Side-chain replacements in an antibody Fv directed at a DUF2190 domain protein

The site on this DUF2190 domain-containing protein from Pseudomonadota posed a problem of mixed chemistry. Its strands and loops placed tyrosine, proline and valine among serines, glutamines and an aspartate, so an antibody had to cover nonpolar surface while satisfying the polar groups beside it. All structures and binding effects described here were predicted, and none was measured.

Target sequence: MANPGFIKTYDAGAAITPYTIVKFTGTDFQVIPAAAVGDSLAGVTTEIASNSGERVDVVHSGCAYVQAGGTIAAGDPITTNASGQAVKAAPASGANNNCIGRARQSAVSGDVFEVLLDFFTLQG

Starting Fv: VH: QVQLQQSGAELARPGASVKLSCKASGYSFTLSSISWVKQRTGQGLEWIGENDLLSGNLYHNEKFRGKATLTADKSSSTAYVQLSSLTSEDSAVYFCARRELLTHDVYWGQGTLVTVSA VL: DVLMTQTPLSLPVSLGDQASISCRSSQSFGESRAKAGLEWYLQKPGQSPKLLIYKASNRASGVPDRFSGSGSGTDFTLKISRVEAEDLGVYYCFQRLEEPQTFGGGTKLEIK

Residues were numbered sequentially along each chain, without an antibody numbering scheme. Each design was made from, and compared with, the best one so far, termed the template.

The first design, heavy-chain L54F, ranked far worse than the starting Fv. Leu54, in CDR-H2, had rested against target Pro18 and Gln67. Phenylalanine kept those contacts and also reached Tyr19, so no lost interaction explained the result. The rigid ring may have fitted this space less well than a branched aliphatic group.

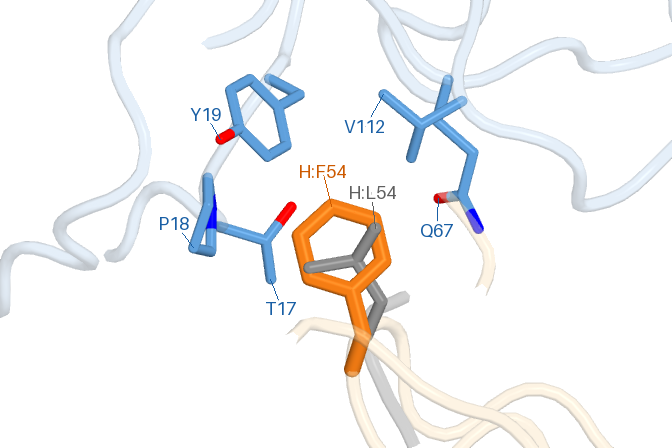
Heavy-chain L54F near target Pro18, Tyr19 and Gln67, with the old side chain in gray, the new one in orange and target residues in blue. Dashes in these pictures mark polar contacts in a single prediction; only those that persist from model to model count as bonds in the text.

Light-chain R96T was strongly disfavored by the calculation. Arg96, in CDR-L3, had lain against target Val108 and formed a salt bridge with Asp111. With threonine, the complex could not be placed reliably. A short, neutral side chain presumably could not replace the reach and charge of arginine.

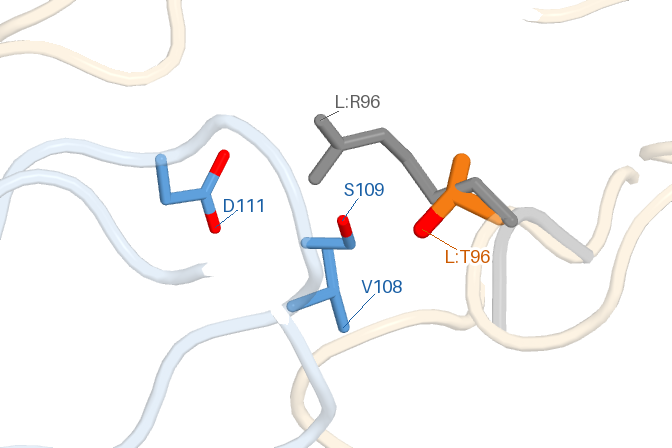
Light-chain R96T, overlaid on the template's pose, with target Val108, Ser109 and Asp111.

Heavy-chain L101D scored far below the template. Leu101, in CDR-H3, had engaged target Val112 through both side-chain packing and a backbone-to-backbone hydrogen bond. The aspartate variant gave no dependable binding geometry. Burying a carboxylate against valine, close to the acidic Asp111, was probably costly.

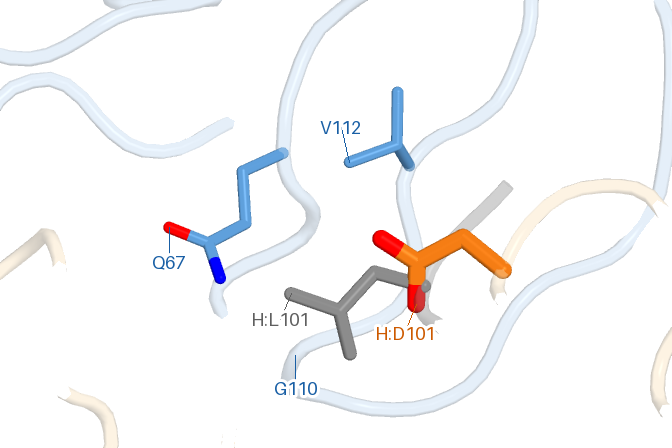
Heavy-chain L101D, overlaid on the template's pose, with target Gln67, Gly110 and Val112.

The heavy-chain pair L54F/L102V was computed to be highly unfavorable. Phe54 added target Tyr19 and Val112 to the contacts of leucine, while Val102 in CDR-H3 retained the packing of Leu102 against Tyr65 and Val112. Light-chain Arg33 gained contact with target Ala73 and a salt bridge to Asp76, but also approached the like-charged Lys88. Because L54F alone had incurred a large penalty, the effect of L102V could not be judged.

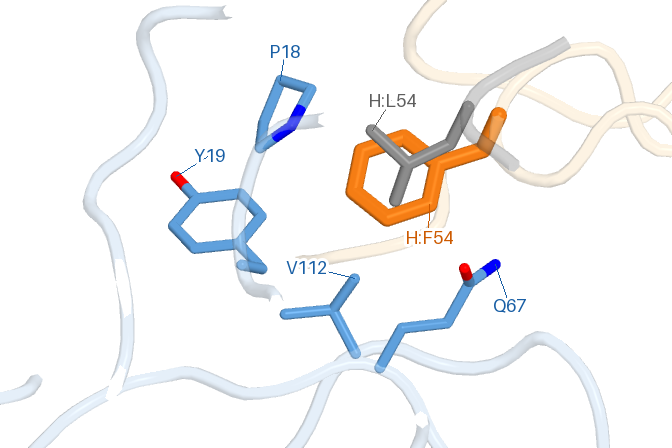
Heavy-chain L54F in the L54F/L102V design, with target Pro18, Tyr19, Gln67 and Val112.

Light-chain S32G/A36S ranked much worse than the template. Both CDR-L1 positions lay at the fringe of the interface. Ser32 had grazed target Ala73, whereas glycine grazed Ser106. Ala36 had brushed Ser106, Ala107 and Val108, and serine added a faint contact with Ile72. These small shifts did not account for the loss, although altered loop conformation was one possibility.

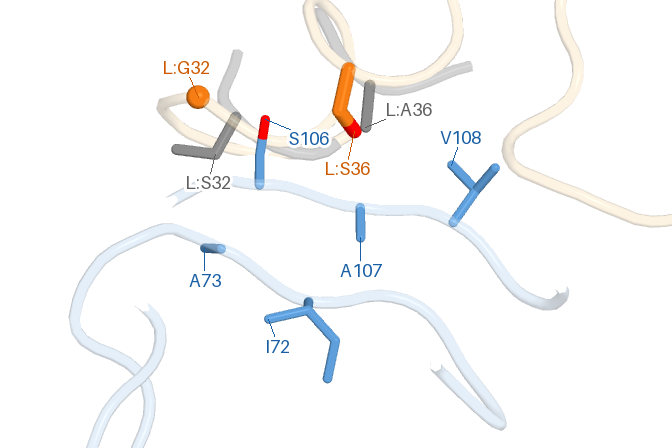
Light-chain S32G/A36S with target Ile72, Ala73, Ser106, Ala107 and Val108.

Heavy-chain S55K scored about level with the template. Ser55, in CDR-H2, had only skimmed target Gln67 and Gln85. Lysine hydrogen-bonded to Thr17 and Thr20 and lay against Gln85, while light-chain Arg33 again came near target Asp76 and Lys88. The new bonds may merely have offset the cost of desolvating and ordering a lysine, and the starting Fv remained the template.

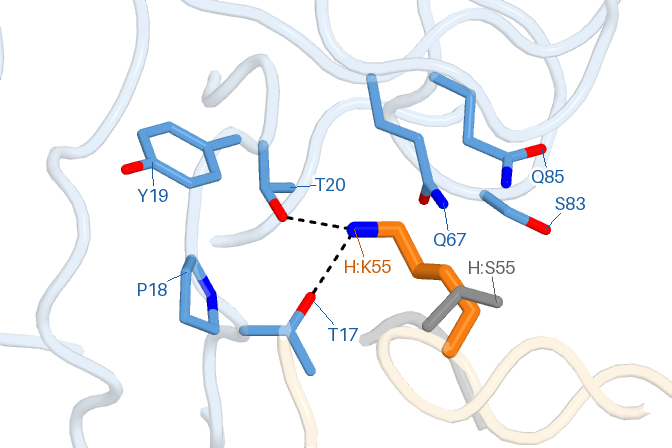
Heavy-chain S55K with target Thr17, Thr20, Gln67 and Gln85.

Heavy-chain N57R was favored by the calculation and became the template. Asn57, in CDR-H2, had made marginal contact with target Gln85, and arginine extended this, just as lightly, to Ser109. Clearer changes occurred elsewhere: heavy-chain Leu31 met target Tyr19, heavy-chain Tyr59 hydrogen-bonded to Ser109, and light-chain Arg33 met Ala73. The gain may therefore have reflected a small resettling of the whole interface.

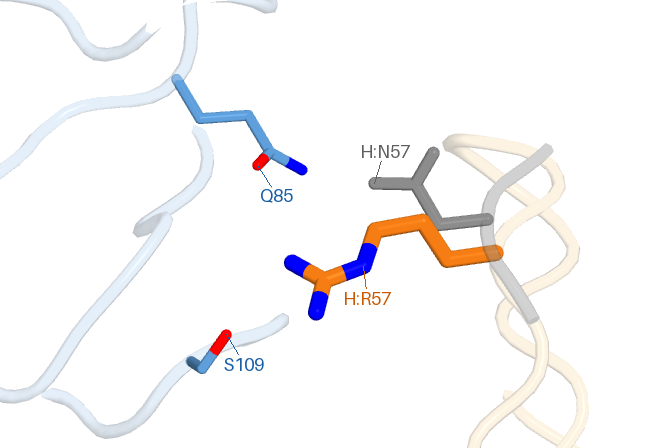
Heavy-chain N57R with target Gln85 and Ser109.

On this template, heavy-chain L31E was expected to hurt binding. Glutamate preserved the contact of this CDR-H1 position with target Tyr19. Heavy-chain Leu54 also reached Tyr19, and light-chain Arg33 lost Ala73. A charged group was plausibly a poorer neighbor for the aromatic ring than leucine had been.

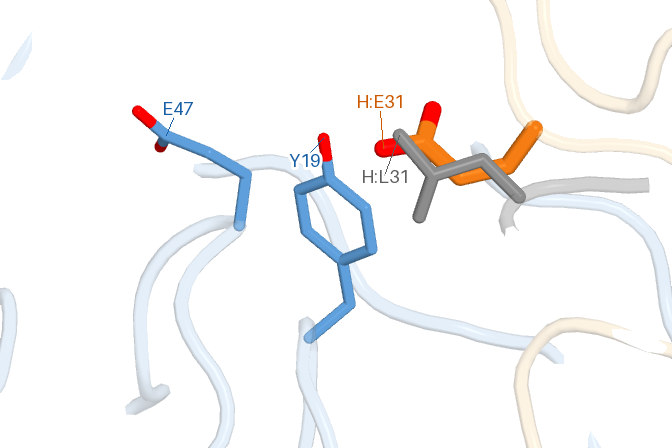
Heavy-chain L31E with target Tyr19 and Glu47.

Heavy-chain Y59L left the ranking essentially unchanged and was not adopted. Tyr59, in CDR-H2, had hydrogen-bonded to target Ser109, whereas leucine made no persistent contact. That bond apparently contributed little, as is common when water can take the place of either partner.

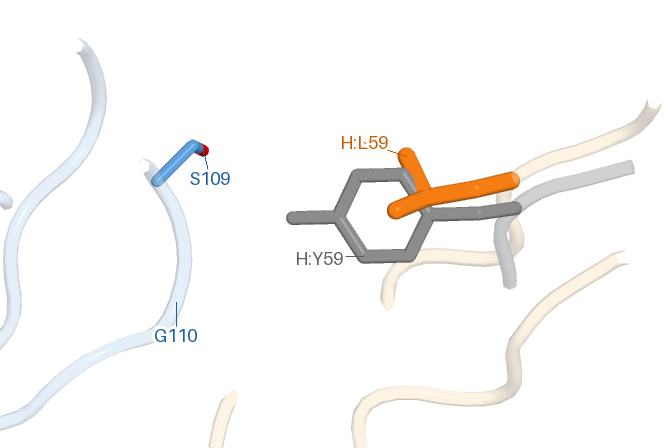
Heavy-chain Y59L with target Ser109 and Gly110.

Heavy-chain R57M/Y59F was computed to be roughly neutral. Methionine exchanged the light contacts of Arg57 for firmer packing against target Gln85. Phenylalanine, lacking the hydroxyl, lost the bond to Ser109, and heavy-chain Leu31 left Tyr19. Both replaced positions seemed tolerant, although compensation between them could not be excluded. The template was retained.

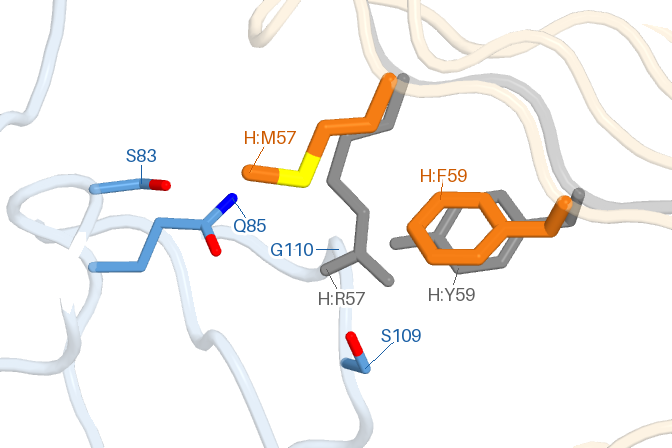
Heavy-chain R57M/Y59F with target Gln85, Ser109 and Gly110.

Heavy-chain L102R scored above the template and was carried forward. Arginine maintained the packing of leucine against target Tyr65 and Val112 and added a hydrogen bond to Tyr65. Heavy-chain Leu31 shifted from target Tyr19 to Pro18, while Leu54 picked up Tyr19. Arginine may have suited this spot because its methylene groups could cover nonpolar surface while its tip met a polar partner.

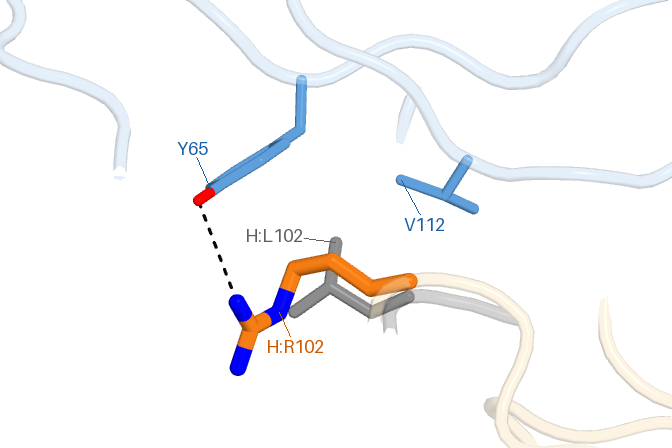
Heavy-chain L102R with target Tyr65 and Val112.

Heavy-chain D52N/Y59L ranked better still and became the template. Asp52, in CDR-H2, had hydrogen-bonded to target Gln67, whereas asparagine bonded to the backbone of Gly110. Leu59 gave up the faint remaining contact of tyrosine with Ser109. Heavy-chain Arg57 gained hydrogen bonding to Ser109 and Leu101 gained contact with Asp111, while heavy-chain Leu54 lost Tyr19 and light-chain Leu97 lost Val108. The earlier neutrality of Y59L pointed to D52N, perhaps because an amide can donate a hydrogen bond and brings no negative charge toward Asp111. However, D52N was never examined alone.

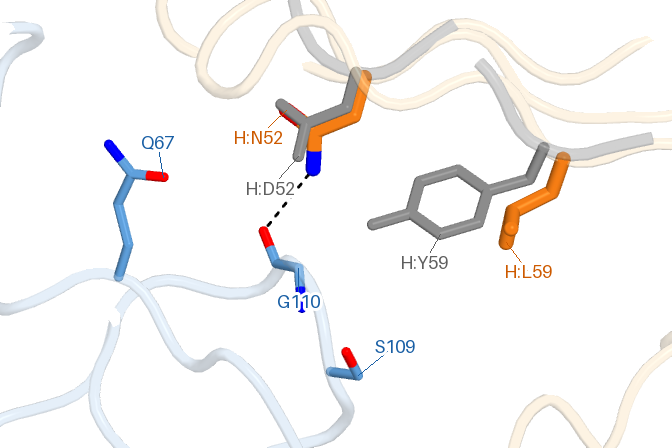
Heavy-chain D52N/Y59L with target Gln67, Ser109 and Gly110.

Heavy-chain L31M/R99T was disfavored by the calculation. Methionine kept the contact of Leu31 with target Pro18 and added Tyr19. Arg99, in CDR-H3, had just reached target Asp111, and threonine made no lasting contact. Heavy-chain Arg57 settled against Ser109, but Leu101 lost Asp111. Removing a positive charge near that aspartate may have mattered, although the two replacements were not separated.

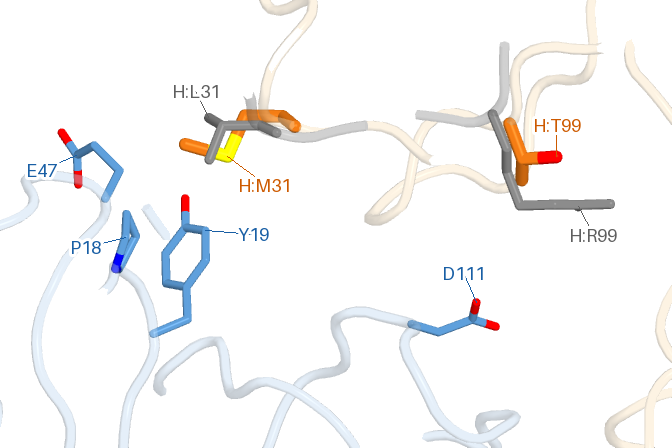
Heavy-chain L31M/R99T with target Pro18, Tyr19 and Asp111.

The heavy-chain reversion R57N scored about the same as the template, which was kept. Arg57 had hydrogen-bonded to both the backbone and side chain of target Ser109, whereas asparagine only brushed Gln85. Light-chain Lys55, in CDR-L2, also lost a hydrogen bond to Ser106. The earlier advantage of arginine thus appeared to depend on the surrounding sequence, and its bonds to Ser109 seemed dispensable.

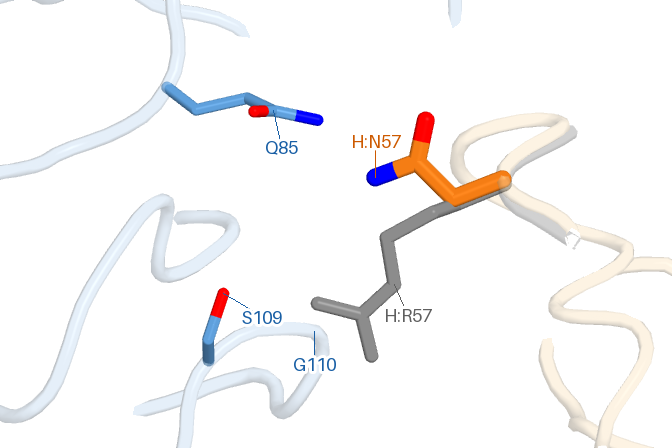
Heavy-chain R57N with target Gln85, Ser109 and Gly110.

Heavy-chain L101Y combined with light-chain R96G was computed to be very unfavorable. In the template, Leu101 lay against target Asp111 and Val112 and bonded to the Val112 backbone, while Arg96 covered Val108 and paired with Asp111. The variant could not be assigned a trustworthy pose. Glycine necessarily removed the salt bridge and tyrosine may have been too bulky, but their separate effects were unresolved.

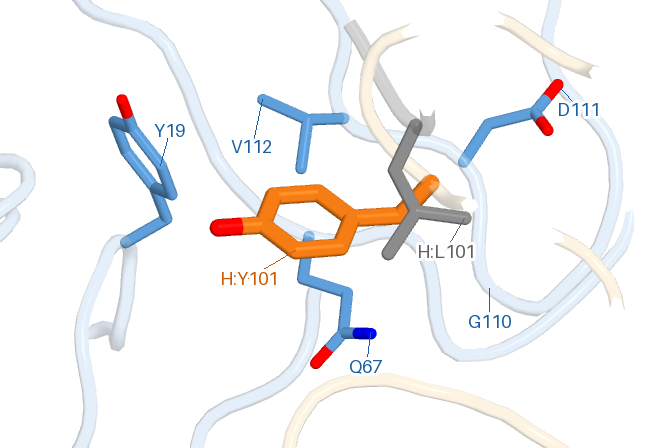
Heavy-chain L101Y in the design that also carried light-chain R96G, with target Gly110, Asp111 and Val112.

The best design overall carried heavy-chain D52N/N57R/Y59L/L102R and an unaltered light chain. It ranked far better than the starting Fv, and its interface was predicted with confidence.

Final Fv: VH: QVQLQQSGAELARPGASVKLSCKASGYSFTLSSISWVKQRTGQGLEWIGENNLLSGRLLHNEKFRGKATLTADKSSSTAYVQLSSLTSEDSAVYFCARRELRTHDVYWGQGTLVTVSA VL: DVLMTQTPLSLPVSLGDQASISCRSSQSFGESRAKAGLEWYLQKPGQSPKLLIYKASNRASGVPDRFSGSGSGTDFTLKISRVEAEDLGVYYCFQRLEEPQTFGGGTKLEIK

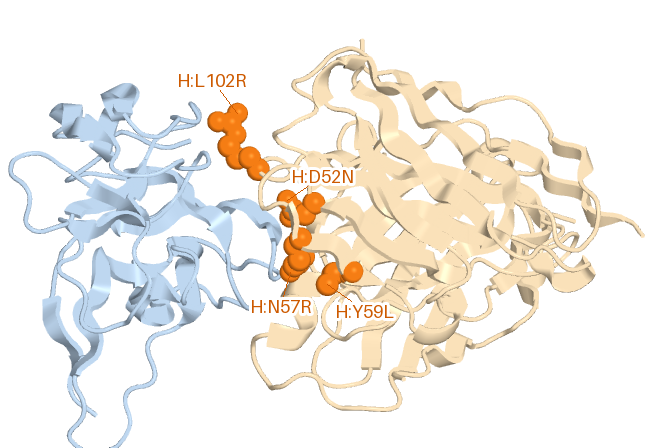
The final complex, with the target in pale blue, the Fv in pale orange and side chains differing from the start as orange spheres.

Overall, the predictions favored an interface centered on target Val108, Asp111 and Val112. It called for a long, cationic side chain at light-chain Arg96 and an aliphatic one at heavy-chain Leu101, whose backbone paired with Val112. Arginine was preferred to leucine at heavy-chain 102, against target Tyr65 and Val112, although its hydrogen bond did not persist in the final model. Leucines at heavy-chain 31 and 54 suited the Pro18 region, and a neutral amide at heavy-chain 52 probably suited the Gly110 backbone. Heavy-chain His104 against Asp111, light-chain Arg33 against Thr71 and light-chain Lys55 bonded to Ser106 completed the modelled interface but were never varied. Heavy-chain positions 55, 57 and 59 were comparatively permissive, and added hydrogen bonds there did not reliably help. The calculations argued against acidic residues at heavy-chain 31 and 101, phenylalanine at heavy-chain 54, shortening light-chain Arg96, and the paired replacements light-chain S32G/A36S and heavy-chain L31M/R99T.